Antibody Fv variants against an SMI1 / KNR4 family protein

The target is an SMI1 / KNR4 family (SUKH-1) protein from Pseudomonadota.

Target sequence: MEYHLTEGQLNGPAEVSAVDGLSTHLGVALPDSYIEFLKKHDGGEGFIRDSYIVFWKAEEIIDFNREYEVETYAPGIFLFASDGGGEGYGFDTEDAALPIVRIPFIGVERKYAISVASDIPDLFARLADRNEWPE

Starting VH and VL, each numbered sequentially: VH: EVQLVQSGAEVKKPGSSVKVSCKASGGFFRRSLISWVRQAPGQGLEWMGGIFIYLGTINYAQKFQGRVTITADESTSTAYMELSSLRSEDTAVYYCARAVNDGGKREISWGQGTLVTVSS VL: NFMLTQPHSVSESPGKTVTISCTRSSGNIESSEVYWYQQRPGSAPTTVIYRDDKRPSGVPDRFSGSIDSSSNSASLTISGLKTEDEADYYCQSIEQKNFILVFGGGTKLTVL

Every statement about binding comes from computed structures and predicted outcomes, with nothing measured.

Carrying VH N59D, the binder is predicted to attach far more firmly than the starting design. This CDR-H2 asparagine only grazes target G85, and aspartate has no stable contact, so the benefit may be indirect. Elsewhere, VH R31 gains a salt bridge to target E67, and VH N101 a hydrogen bond to the target F105 backbone. This variant becomes the reference.

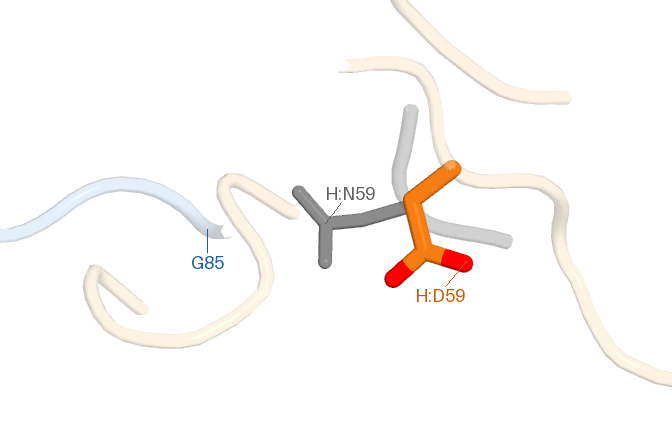
VH N59D beside target G85, with the old side chain gray, the new one orange and the target blue. These views use one predicted model apiece and draw its polar contacts as dashes; some don't hold up in repeat predictions, and the text doesn't count them.

In the VL Q96W variant, predicted recognition is far poorer. The CDR-L3 glutamine rests against target E87 and P104 and hydrogen-bonds to the I106 backbone. Tryptophan yields no reliable pose on this background, so its contacts are unknown.

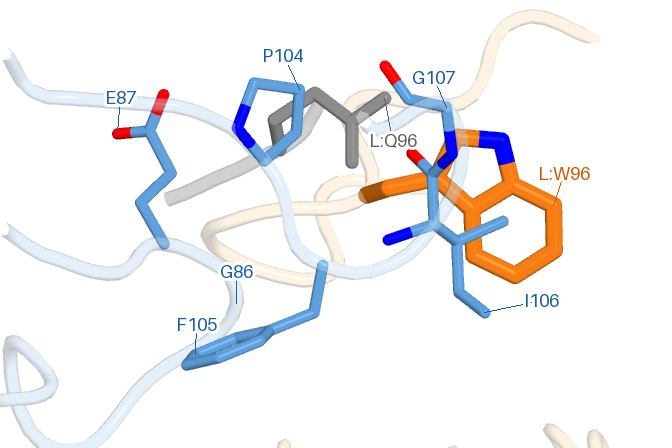
VL Q96W laid onto the reference pose, near target E87, P104 and I106.

Variant VH A99L has lower predicted affinity than the reference. In CDR-H3, leucine presses against target I106, which alanine only brushes. However, the VH R31 bridge to target E67 and the VL Q96 contact with target E87 disappear, perhaps outweighing that gain.

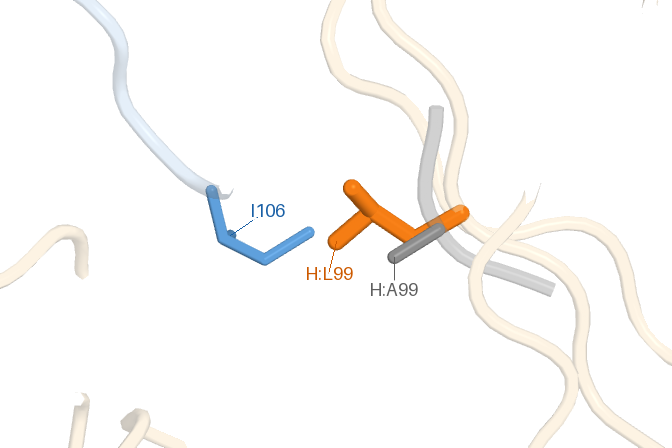
VH A99L beside target I106.

With VH Y54L, the binder is expected to hold far less firmly. Leucine keeps the CDR-H2 tyrosine's contacts with target F64 and E67 and adds Y68. The cost may lie elsewhere: VH R31 loses its bridge to target E67, and VL Q96 lets go of target E87 and the I106 backbone.

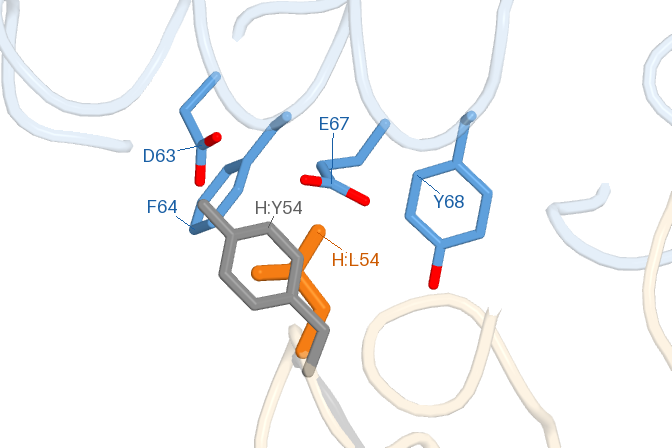
VH Y54L among target D63, F64, E67 and Y68.

For VH Y54N, modelled recognition is far poorer, and no dependable pose emerges. A small polar amide probably cannot replace the ring's packing against target F64 and E67.

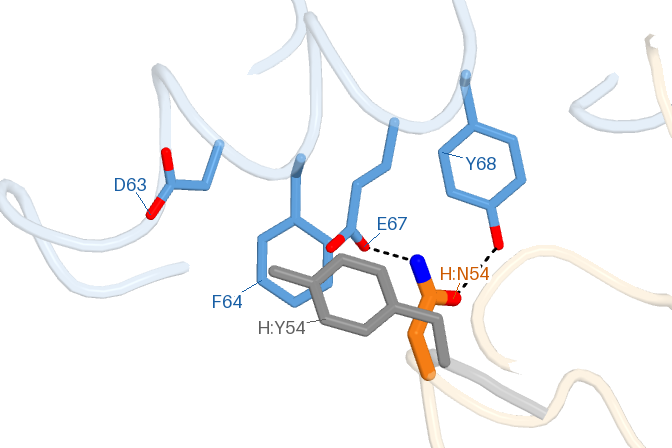
VH Y54N among target D63, F64, E67 and Y68.

Variant VL S31W has much lower computed affinity. The CDR-L1 serine skims target Y112, whereas tryptophan lies against E135. Hydrogen bonds from VL Q96 and K97 to the target backbone vanish, suggesting that the bulk shifts the interface.

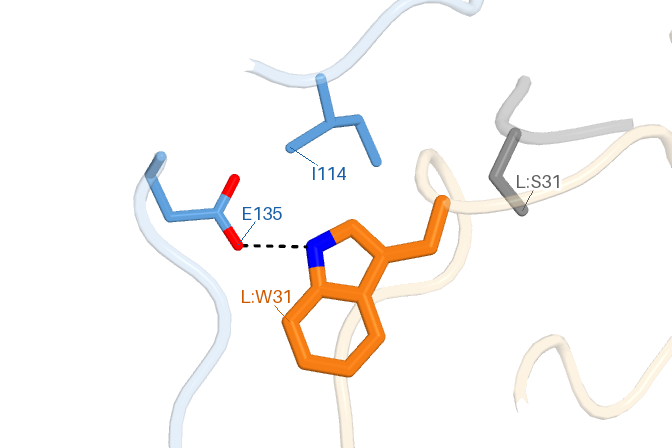
VL S31W with target I114 and E135.

Carrying VH V100F + VH R106Q + VL Q96Y, the binder is predicted to attach far more weakly. In the reference CDR-H3, VH V100 hardly reaches target I106, while VH R106 lies along target I106 and G107 and pairs with E109. That charge and the VL Q96 amide are both removed, but without a reliable pose no single replacement can be blamed.

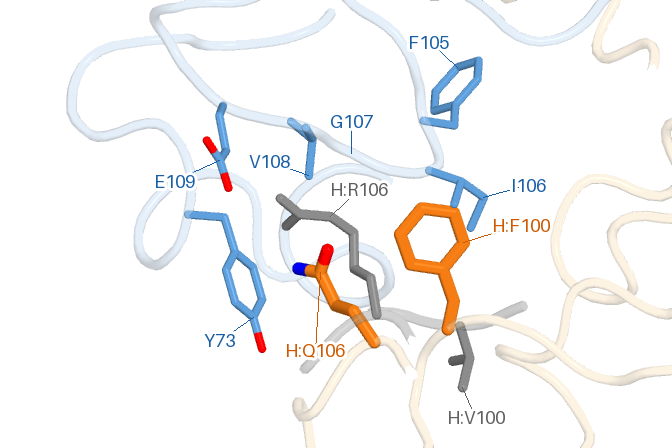
VH V100F + VH R106Q laid onto the reference pose, near target Y73, I106 and E109.

In the VH R30N variant, predicted recognition is poorer. The CDR-H1 arginine forms a salt bridge with target E67, while asparagine merely brushes E67 and Y68. VH R31 loses its bridge to the same glutamate, so this acidic patch appears to favor a long, positive side chain.

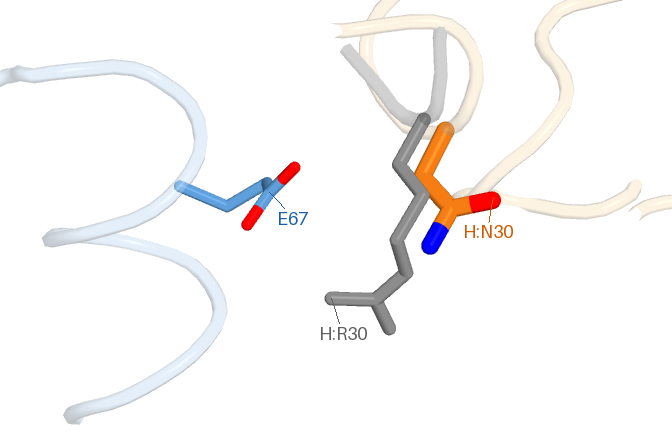
VH R30N beside target E67.

Variant VH L55I falls far below the reference in predicted affinity. The CDR-H2 leucine nestles against target F64, Y68 and F105; isoleucine misses F64, and the VL Q96 and K97 hydrogen bonds also go. Branching nearer the backbone may fit this aromatic cluster less well.

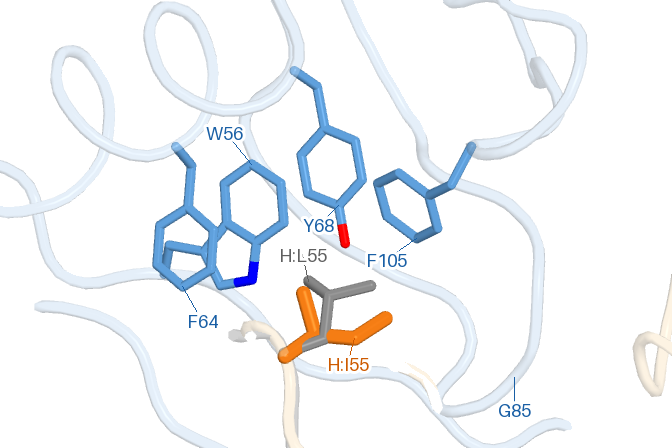
VH L55I among target W56, F64, Y68 and F105.

With VH F52L + VH L55I + VL K97E, attachment is expected to be weaker. In CDR-H2, VH L52 keeps target I106 but gives up G86 and F105, while VH I55 retains the leucine's aromatic partners this time. In CDR-L3, VL E97 loses the backbone hydrogen bond to target G86 and sits near acidic D83 and E87, where repulsion is plausible. The individual effects cannot be separated.

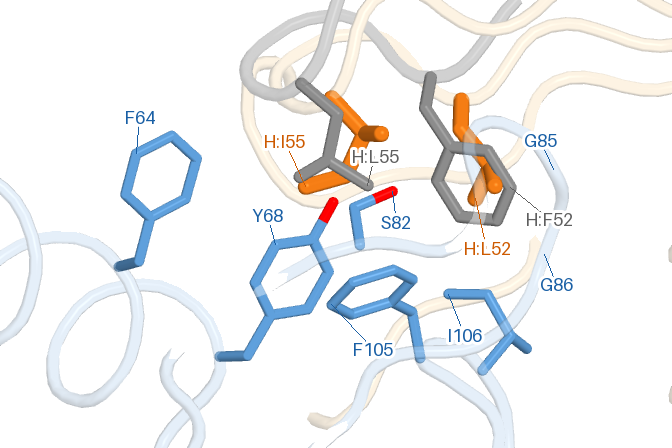
VH F52L + VH L55I with target F64, Y68, G86, F105 and I106.

In the VH R106K variant, computed recognition is far poorer. Lysine keeps the charge but holds none of arginine's contacts with target I106, G107 and E109. The reach and flat guanidinium group of arginine probably matter.

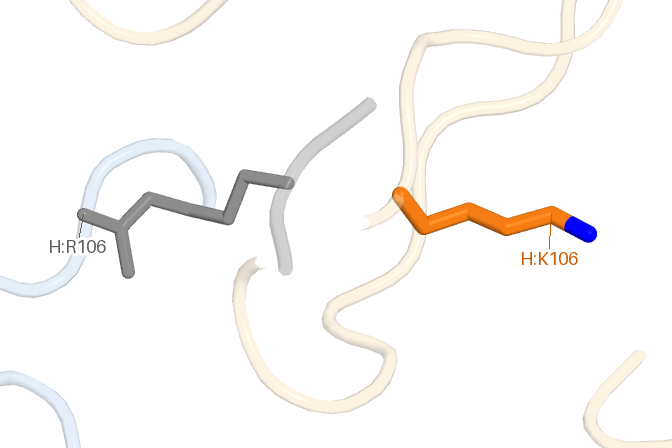
VH R106K, with the reference binder laid onto the variant's pose.

Variant VH Y54L + VH A99L + VL Q96W has higher predicted affinity than the reference. VL W96 loses glutamine's hydrogen bond but spreads across target E87, P104, I106, G107 and Y112. VH L54 adds target Y68, VH L99 meets target I106, and VH N101 and R106 now hydrogen-bond to that residue's backbone. Each replacement was unfavorable alone, so they appear to depend on one another. All three enter the reference.

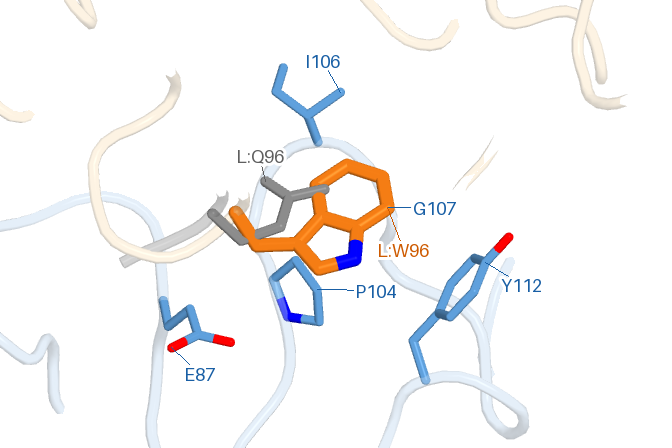
VL Q96W among target E87, P104, I106, G107 and Y112.

Carrying VH F52L, the binder is predicted to attach far more firmly. Leucine retains target I106 and drops the ring's contacts with G86 and F105. Meanwhile, VH R30 gains a salt bridge to target D63 and VH R31 reaches target Y68, so the smaller side chain may let CDR-H1 settle closer on this background. The replacement is carried forward.

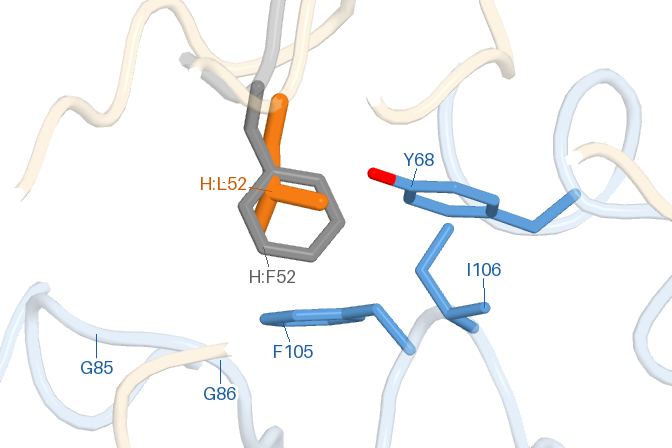
VH F52L with target Y68, G86, F105 and I106.

For VH L54R + VH L55I + VL W96Q, modelled recognition is far poorer. The reference leucines cover target W56, F64, Y68 and F105 between them. This variant brings charge and altered branching to that patch while removing the broad VL tryptophan contact. No trustworthy pose results, leaving the cause unresolved.

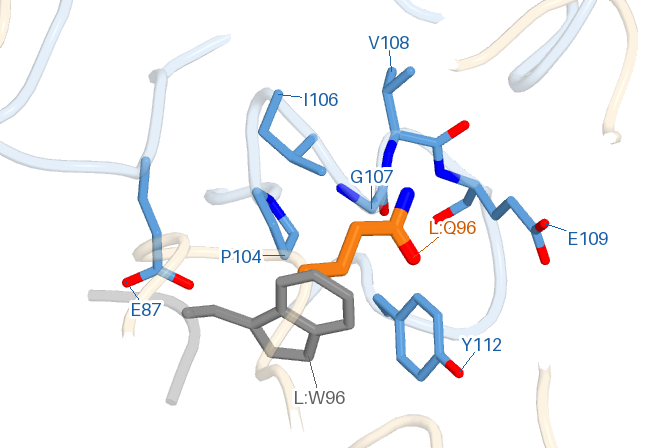
VL W96Q laid onto the reference pose, near target E87, P104, I106 and Y112.

Variant VL E33R has much lower predicted affinity. Both CDR-L1 side chains hydrogen-bond to target Y112. Arginine turns a like-charge encounter with target E109 into a salt bridge, but approaches positive K111. VL S32 also loses its bond to target Y112, and VH R106 its packing against target I106. These mixed changes do not clearly explain so large a drop.

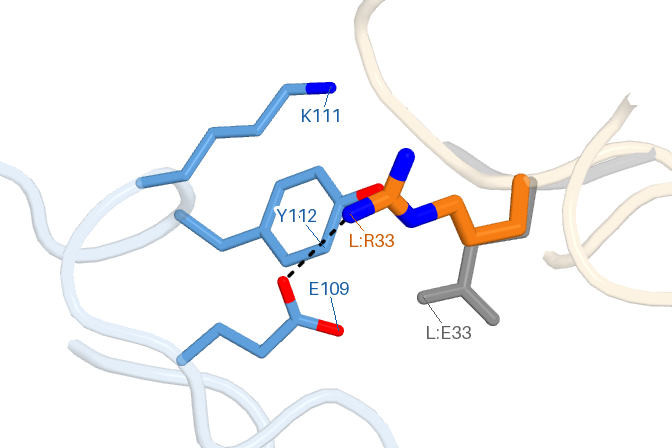
VL E33R with target E109, K111 and Y112.

With VL W96T, the binder is expected to hold far less firmly. Threonine hydrogen-bonds to target E87 and touches P104, but leaves I106, G107 and Y112. The new bond apparently cannot make up for the lost ring surface.

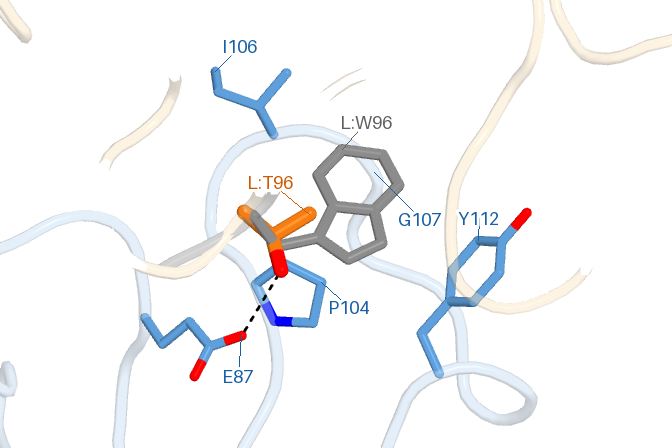
VL W96T among target E87, P104, I106, G107 and Y112.

In the VL W96N variant, predicted recognition is poorer. Asparagine keeps only target E87 and P104, and VH G103 loses its hydrogen bond to target Y73. Again, a small polar residue seems unable to span this surface.

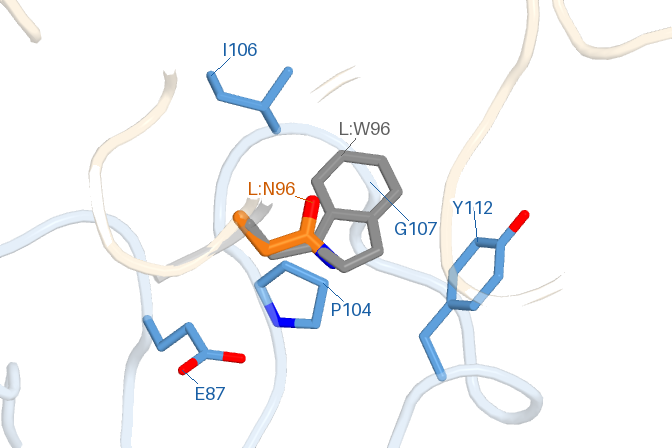
VL W96N among target E87, P104, I106, G107 and Y112.

The best design overall carries VH F52L + VH Y54L + VH N59D + VH A99L + VL Q96W. Its interface is modelled with confidence, and it is predicted to bind far better than the start.

Final sequences: VH: EVQLVQSGAEVKKPGSSVKVSCKASGGFFRRSLISWVRQAPGQGLEWMGGILILLGTIDYAQKFQGRVTITADESTSTAYMELSSLRSEDTAVYYCARLVNDGGKREISWGQGTLVTVSS VL: NFMLTQPHSVSESPGKTVTISCTRSSGNIESSEVYWYQQRPGSAPTTVIYRDDKRPSGVPDRFSGSIDSSSNSASLTISGLKTEDEADYYCQSIEWKNFILVFGGGTKLTVL

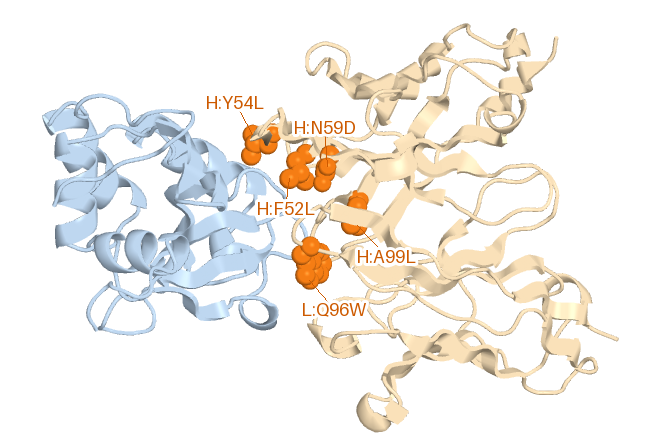
The final complex, with the target pale blue, the binder pale orange and side chains that differ from the start as orange spheres.

The predictions favor a binder that covers two hydrophobic areas. Target W56, F64, Y68 and F105 take leucines at VH 54 and 55, while target I106 is surrounded by leucines at VH 33, 52 and 99 and tryptophan at VL 96. Context matters: VH L54, VH L99 and VL W96 help when introduced together and hurt when introduced singly.

Around this core, the models favor arginines at VH 30 and 31 facing target D63, E67 and E69, and at VH 106 facing target E109. They also prefer glutamate to arginine at VL 33, and aspartate to asparagine at VH 59, although direct contacts do not explain the latter. They disfavor asparagine at VH 30 or 54, isoleucine at VH 55, lysine at VH 106, tryptophan at VL 31 and, once the leucines are in place, small polar residues at VL 96.